Q: What chemical problem does this site on a nuclear transport factor 2 family protein pose for an antibody?

A: It mixes very different surfaces. One loop crowds arginines and a glutamate together, another carries adjacent acids, and a helix and several strands present aromatic and aliphatic side chains. A binder has to accommodate both charges while covering the nonpolar parts.

Q: The target sequence is: MKTVEAARRWRDTWLRAWPAQDVDALRSLYGEHAVFRSHPFREPRLGPDGAAGYASWAFASEEAPAECRFAEPIVDGDRATCEYWAVVRSGGSEQTIAGVSVIHVDDEGLVAFQRDYWAVEVGRRDPSDDWGR

The starting antibody Fv is: VH: EVQLVESGGGLVQPGGSLRLSCATSGYSYVIDVMHWMRQAPGKGLEWVAGINSYRGSTSYADSVKGRFTISVDKSKNTLYLQMNSLRAEDTAVYYCARMPPGPFMIPTEDSGVWGQGTLVTVSS VL: DIQMTQSPSSLSASVGDRVTITCRASQDIFDDLNWYQQKPGKAPKLLIYYADTLASGVPSRFSGSGSGTDYTLTISSLQPEDFATYYCQQDESPPLTFGAGTKVEIK

Modelled complex:
Amino acid sequence: MKTVEAARRWRDTWLRAWPAQDVDALRSLYGEHAVFRSHPFREPRLGPDGAAGYASWAFASEEAPAECRFAEPIVDGDRATCEYWAVVRSGGSEQTIAGVSVIHVDDEGLVAFQRDYWAVEVGRRDPSDDWGR
Amino acid sequence: EVQLVESGGGLVQPGGSLRLSCATSGYSYVIDVMHWMRQAPGKGLEWVAGINSYRGSTSYADSVKGRFTISVDKSKNTLYLQMNSLRAEDTAVYYCARMPPGPFMIPTEDSGVWGQGTLVTVSS
Amino acid sequence: DIQMTQSPSSLSASVGDRVTITCRASQDIFDDLNWYQQKPGKAPKLLIYYADTLASGVPSRFSGSGSGTDYTLTISSLQPEDFATYYCQQDESPPLTFGAGTKVEIK
Repeated sequence: MKTVEAARRWRDTWLRAWPAQDVDALRSLYGEHAVFRSHPFREPRLGPDGAAGYASWAFASEEAPAECRFAEPIVDGDRATCEYWAVVRSGGSEQTIAGVSVIHVDDEGLVAFQRDYWAVEVGRRDPSDDWGR
Repeated sequence: EVQLVESGGGLVQPGGSLRLSCATSGYSYVIDVMHWMRQAPGKGLEWVAGINSYRGSTSYADSVKGRFTISVDKSKNTLYLQMNSLRAEDTAVYYCARMPPGPFMIPTEDSGVWGQGTLVTVSS
Repeated sequence: DIQMTQSPSSLSASVGDRVTITCRASQDIFDDLNWYQQKPGKAPKLLIYYADTLASGVPSRFSGSGSGTDYTLTISSLQPEDFATYYCQQDESPPLTFGAGTKVEIK
């Protein structure tokens, strides 16, 4: 599978699964030996079960379907990046997450590595007009 | 200011039942994720039950499974704990609580808030 | 179930002392660890979440550290109002579990 096709499948799955809290769909994106870094300075989660465990933990506090936007992936070799913009609700407040995932895909189109970088702010914010370009 | 206020505690015989309530105020939303905690006199903290009423999921400590039921009335923004088949070891102050937010969330003054508690005494 | 072993069970210290409390999980909890302060007759108050992040309104003399299974709460300069019992709690998976508590007494 070409890297661009795998990255689009990853993006489309996250776009649907995040609001739906579909942990099993997310689990299916990751290879057996995947390394999932949700935070650059924190311990990674390992394999499909590690990624699913992170998602399950993150979703446990969400009190409404997340409102997500994902940009077209940028691809270089077996790597891709994808910007996202999400509004989530927890604890009676909305918060806006602006982030990017860096993924490496294997020959079967599964994620071998994922590293996320993000900023968060209390309240609802729209992205700038140049977001995702 | 966000507040959680427990009520419904009291003295009950072993084998009896009580329903605890947790009223929430200061929120502009229905609150879907809540927990019950307890603390026996002179003892440490113990988690009792959790609910995410948006997802429709509940969880319970082994010591209360089958006897206690956690629920939310979204129209009243009120959390409940139905306690049946009460035992002496259920004697405790019961707190309702909110946990800190998930990994992408900034905590606010209402993150990790607990009520002041309601005492349940199970004694013959 | 994830067991939380907290130490010491109690300690006495003077105002201005550096105080350290430890918490060990029976398995990796991926920094999903909270610290609470409880004063006599009061409900617990969140101090630290996600192992090292200070809750809103908590004085900067409180800090958290650790990863994996080993976590630490530090009070850099103990104040008279810090007399309390401190609890760690894992939030990785249900059942949510607490350490047994550490009672801090001011000399």

What are the comparisons based on?

A: All structures and outcomes are computed, not measured, with each effect coming from a comparison of predicted interfaces. Every variant is judged against the template, the best design so far. Numbering is sequential along each chain.

Q: What does light D28Y, in CDR-L1, do?

A: The modelled interaction stays about the same. The aspartate sits near the like charge of target E43, whereas tyrosine packs against that residue. Relieving this repulsion apparently counts for little, and the template keeps D28.

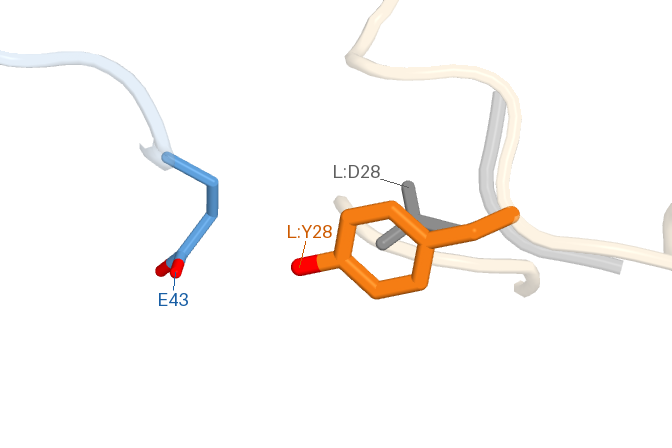
Light D28Y beside target E43, with the old side chain gray, the new one orange and target residues blue. The close-ups each come from a single predicted structure, whose polar contacts are dashed; the description keeps to bonds found in a majority of the models.

Q: And heavy N52H in CDR-H2 with light F30L in CDR-L1?

A: The pair is expected to hurt badly. In the template, heavy N52 hydrogen-bonds to the backbone of target A60, and light F30 lies against target E43 and R45. The variant cannot be placed reliably on the target, so its contacts are unknown and the blame cannot be divided. Both changes are dropped.

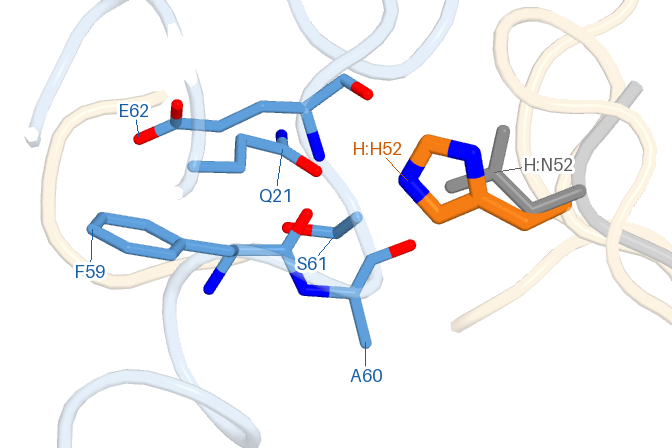
Heavy N52H, laid onto the earlier design's pose, near target Q21, A60, S61 and E62.

Q: What about heavy D32L, in CDR-H1?

A: The modelled interaction gets stronger. Both side chains pack on target E63, but leucine does so without setting one acid against another, a plausible source of the gain. This position's backbone hydrogen bond to E63 disappears, as does the bond from heavy N52 to target A60, while heavy G102 gains a backbone bond to target S90. This variant becomes the template.

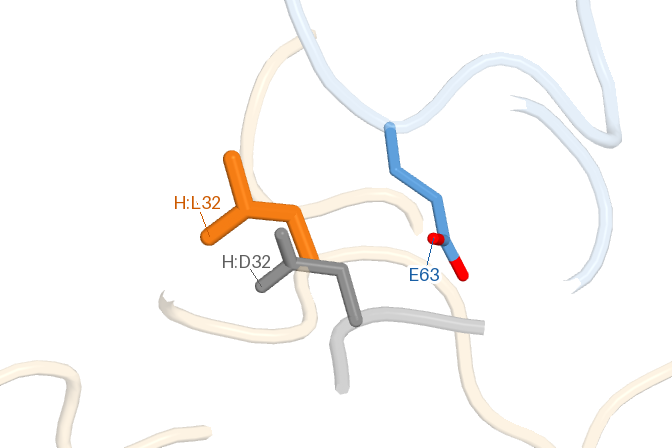
Heavy D32L next to target E63.

Q: What happens with light F30L alone?

A: It is expected to hurt a great deal. Phenylalanine covers both target E43 and R45, while leucine reaches only R45. A broad, flat ring probably suits these long side chains better than a smaller, branched group. F30 stays, and its loss may have been enough to explain the earlier pair.

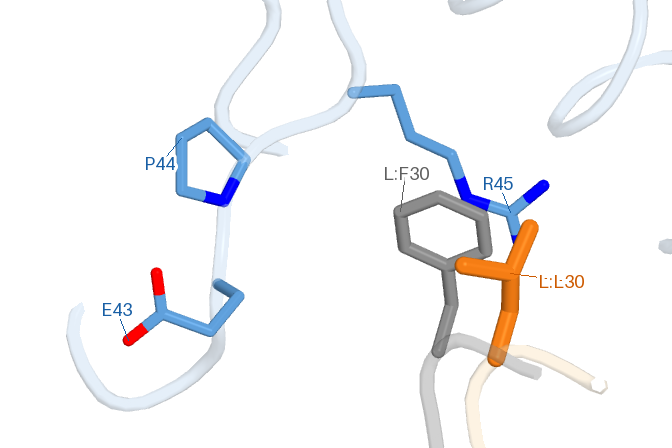
Light F30L beside target E43, P44 and R45.

Q: How does heavy D110E, in CDR-H3, fare?

A: It makes no real predicted difference. Either acid rests against target G92, so the extra methylene finds no new partner. The template is unchanged.

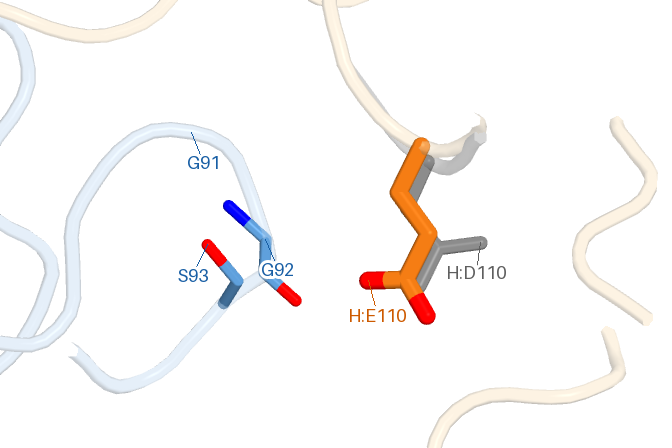
Heavy D110E near target G91, G92 and S93.

Q: And heavy M105Q, in the same loop?

A: The modelled interaction becomes much weaker. Methionine lies across target S90, Q95, I97 and V120 on the strands. Glutamine hydrogen-bonds to target S61 and S90 and still touches Q95, but leaves I97 and V120, and heavy G102 loses its bond to S90. The likely cost is placing a polar amide in a partly nonpolar pocket. M105 stays.

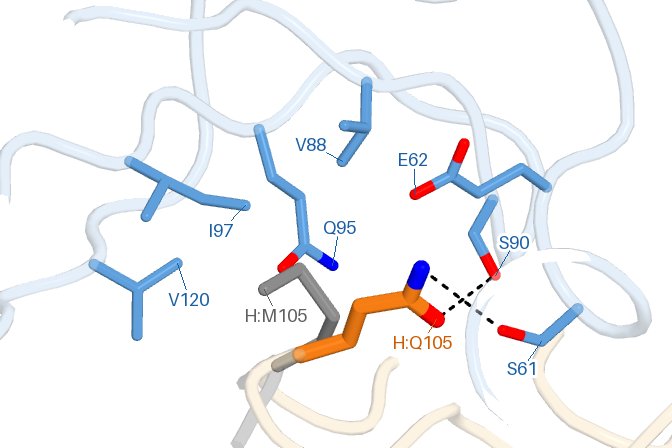
Heavy M105Q among target S61, S90, Q95, I97 and V120.

Q: What does light A51S do in CDR-L2?

A: The modelled interaction holds steady. Alanine only grazes target R42, and serine adds a hydrogen bond to it. That arginine already has several partners, so another may be worth little. The change is not kept.

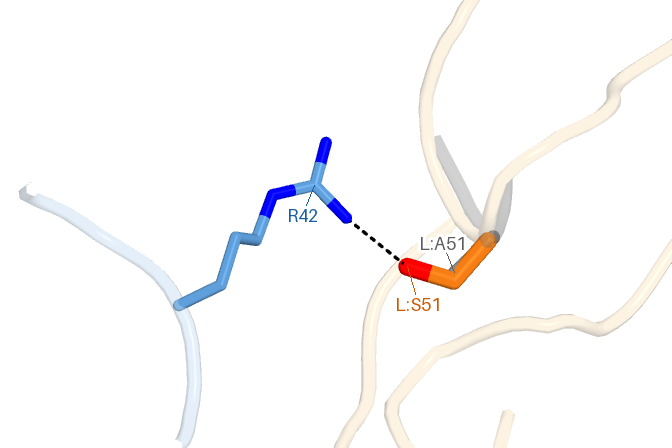
Light A51S beside target R42.

Q: What of heavy Y54W in CDR-H2 with light E92L in CDR-L3?

A: Together they are expected to hurt. Tryptophan extends the tyrosine's packing to target E62 and E63, and trades a hydrogen bond to the backbone of target P19 for one to that of E62. Leucine touches target W57 but gives up the glutamate's salt bridge to target R45. That lost charge pair could be the cause, though neither change is isolated. Both are discarded.

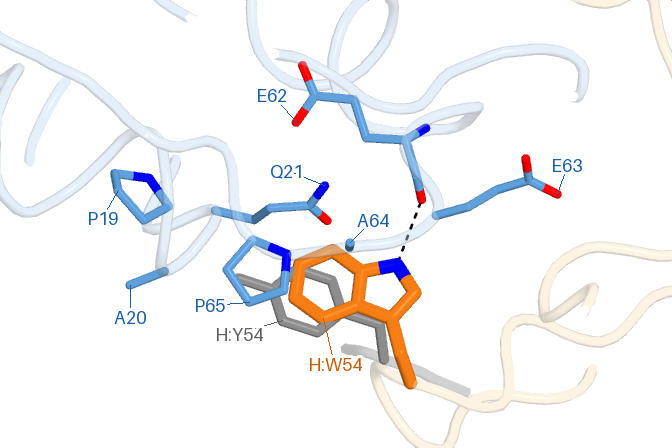
Heavy Y54W near target P19, Q21 and E62 to P65.

Q: And heavy M105I with light D31E, in CDR-L1?

A: The predicted effect is about neutral. Isoleucine keeps only target S90 among the methionine's partners. Light E31 exchanges the aspartate's salt bridge to target R42 for packing, and hydrogen-bonds to the backbone of target E43 while nearing its charge. The changes might offset each other, but the result hints that glutamine's polarity mattered more at heavy 105 than lost packing. Neither is carried forward.

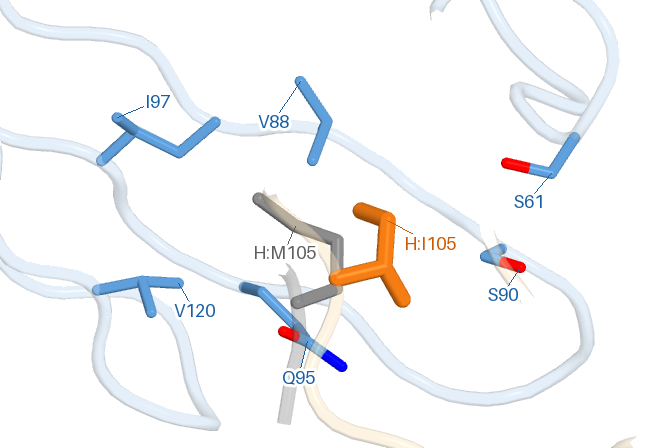
Heavy M105I near target S90, Q95, I97 and V120.

Q: What does heavy P101Y, in CDR-H3, bring?

A: The modelled interaction is essentially unmoved. Proline only brushes target S61, S90 and G91, while tyrosine reaches target W57. However, neighbouring heavy G102 loses its backbone bonds to S61 and S90, which may cancel the benefit. The template stands.

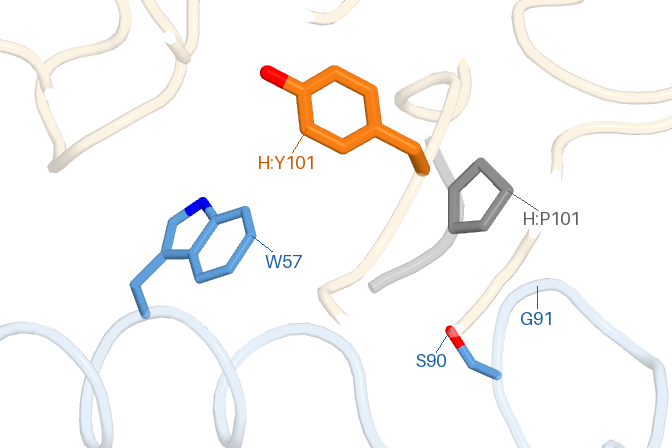
Heavy P101Y near target W57, S90 and G91.

Q: And heavy P101H?

A: This is expected to help. In place of proline's glancing contacts, histidine packs on target W57, A60 and S61 in the helix, and hydrogen-bonds to both the backbone and side chain of W57. Heavy G102 loses the same bonds as with tyrosine, so the compact ring's fit and polar nitrogens probably make the difference. Heavy S28 and Y29 also gain contacts along target G92 to E94. The template now includes H101.

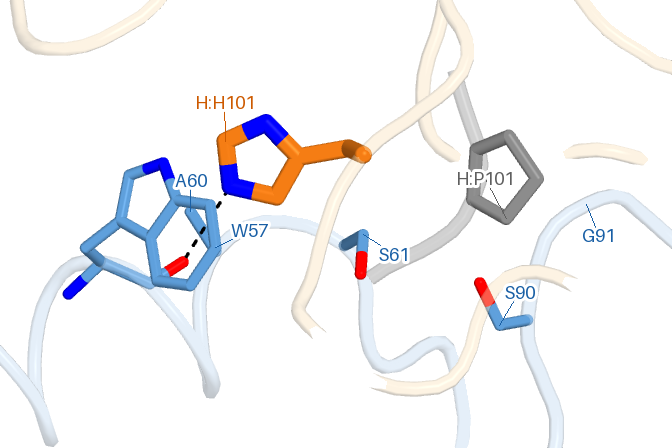
Heavy P101H beside target W57, A60 and S61.

Q: How about heavy I106K, further along CDR-H3?

A: No appreciable effect is predicted. Isoleucine packs on target V120, E121 and V122. Lysine retains both valines, presumably through its hydrocarbon stem, and hydrogen-bonds to the V120 backbone, but forms no salt bridge with E121. I106 remains.

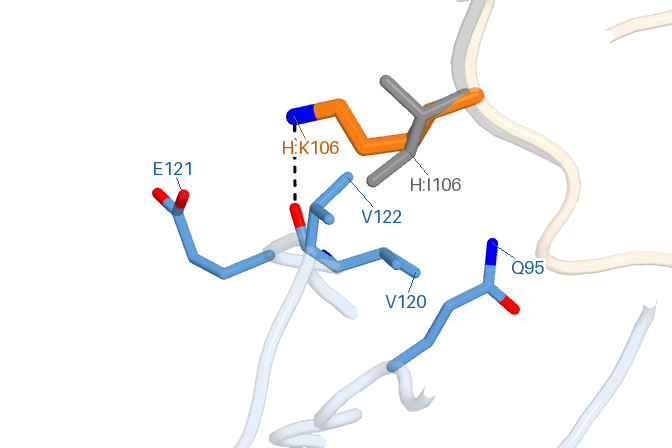
Heavy I106K against target V120, E121 and V122.

Q: What follows from heavy Y29H/H101P, in CDR-H1 and CDR-H3?

A: The modelled interaction gets weaker. Tyrosine spans target R89, G92, S93 and E94, hydrogen-bonding to G92 and E94, whereas histidine at 29 packs and bonds only with R89. Proline at 101 gives up the hold on target W57. That reversal undoes an earlier gain and could suffice, so the cost of Y29H itself is unknown. The template keeps Y29 and H101.

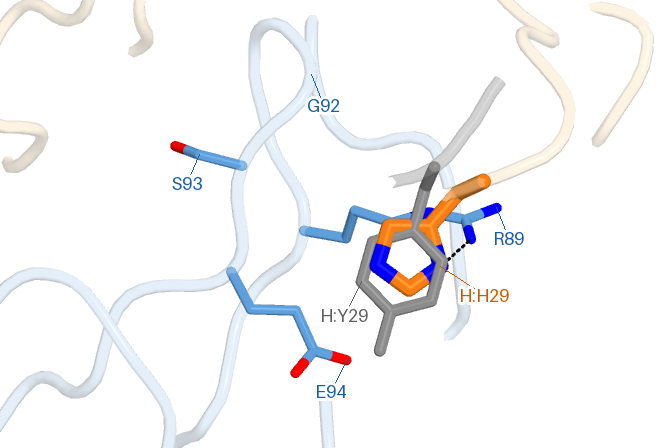
Heavy Y29H near target R89, G92, S93 and E94.

Q: And heavy V30H, in CDR-H1?

A: It is expected neither to help nor to hurt. Both residues lie at the fringe, scarcely reaching target E63 and G92, and the change is left out.

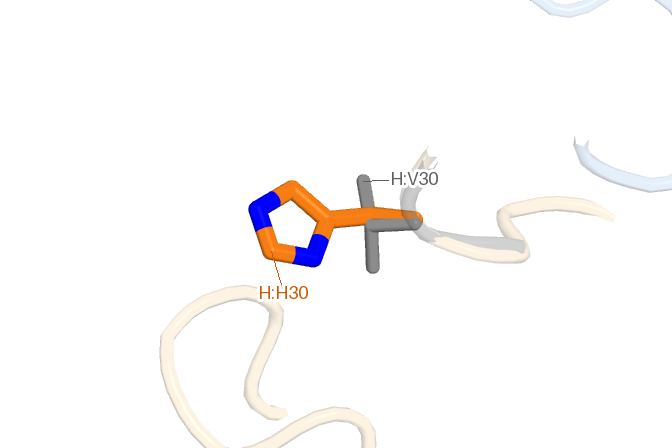
Heavy V30H, with no target residue close enough to be drawn.

Q: What does light D31E/D32N do in CDR-L1?

A: It strengthens the modelled interaction. Glutamate at 31 preserves the salt bridge to target R42, adds packing there and bonds to the backbone of target E43, though it nears that residue's charge. Asparagine at 32 still packs on target W57, but loses the aspartate's hydrogen bond to it and salt bridge to target R45. Longer reach and less crowding of acids may both contribute. D31E brought no net gain alongside heavy M105I, and neither change is tested alone, so the credit belongs to the pair, which is kept.

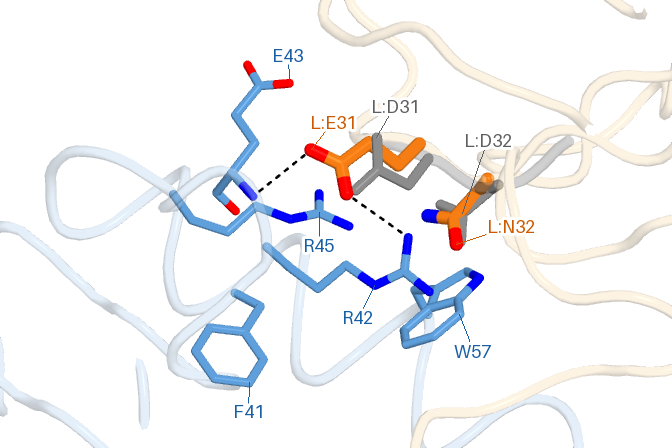
Light D31E/D32N near target R42, E43, R45 and W57.

Q: Which design is best overall?

A: The one carrying heavy D32L/P101H and light D31E/D32N. It has a confidently modelled interface and is predicted to bind far better than the start.

Its sequence is: VH: EVQLVESGGGLVQPGGSLRLSCATSGYSYVILVMHWMRQAPGKGLEWVAGINSYRGSTSYADSVKGRFTISVDKSKNTLYLQMNSLRAEDTAVYYCARMPHGPFMIPTEDSGVWGQGTLVTVSS VL: DIQMTQSPSSLSASVGDRVTITCRASQDIFENLNWYQQKPGKAPKLLIYYADTLASGVPSRFSGSGSGTDYTLTISSLQPEDFATYYCQQDESPPLTFGAGTKVEIK

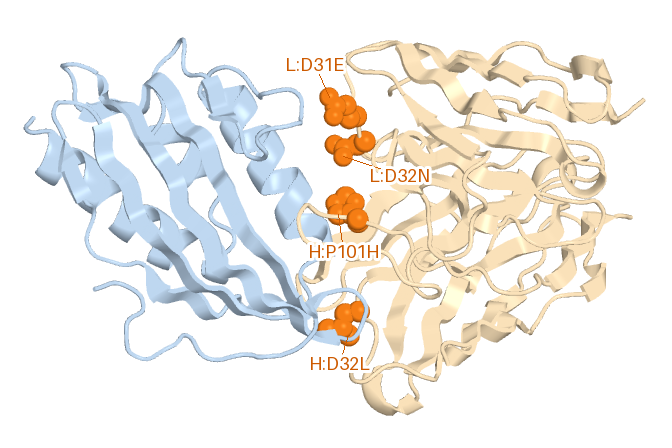
The final complex, with the target pale blue, the binder pale orange and side chains that differ from the start as orange spheres.

Q: What does this target want from a binder?

A: The predictions favor an aromatic ring at light 30 over target E43 and R45, a nonpolar residue at heavy 32 beside target E63, and a compact, hydrogen-bonding ring at heavy 101 against the W57 helix. Heavy 105 appears to need a nonpolar side chain facing the strands, next to heavy F104, which packs on target W18, I97 and W118.

With less certainty, since the changes came in pairs, they favor light E31 at target R42 together with neutral N32, and keeping light E92 at target R45 and heavy Y29, N52 and Y54.

They argue against shrinking light F30 to leucine, putting an amide at heavy 105 or leaving an acid at heavy 32. The changes tried at light 28 and 51 and heavy 30, 106 and 110 offer little predicted gain, even where they add a hydrogen bond.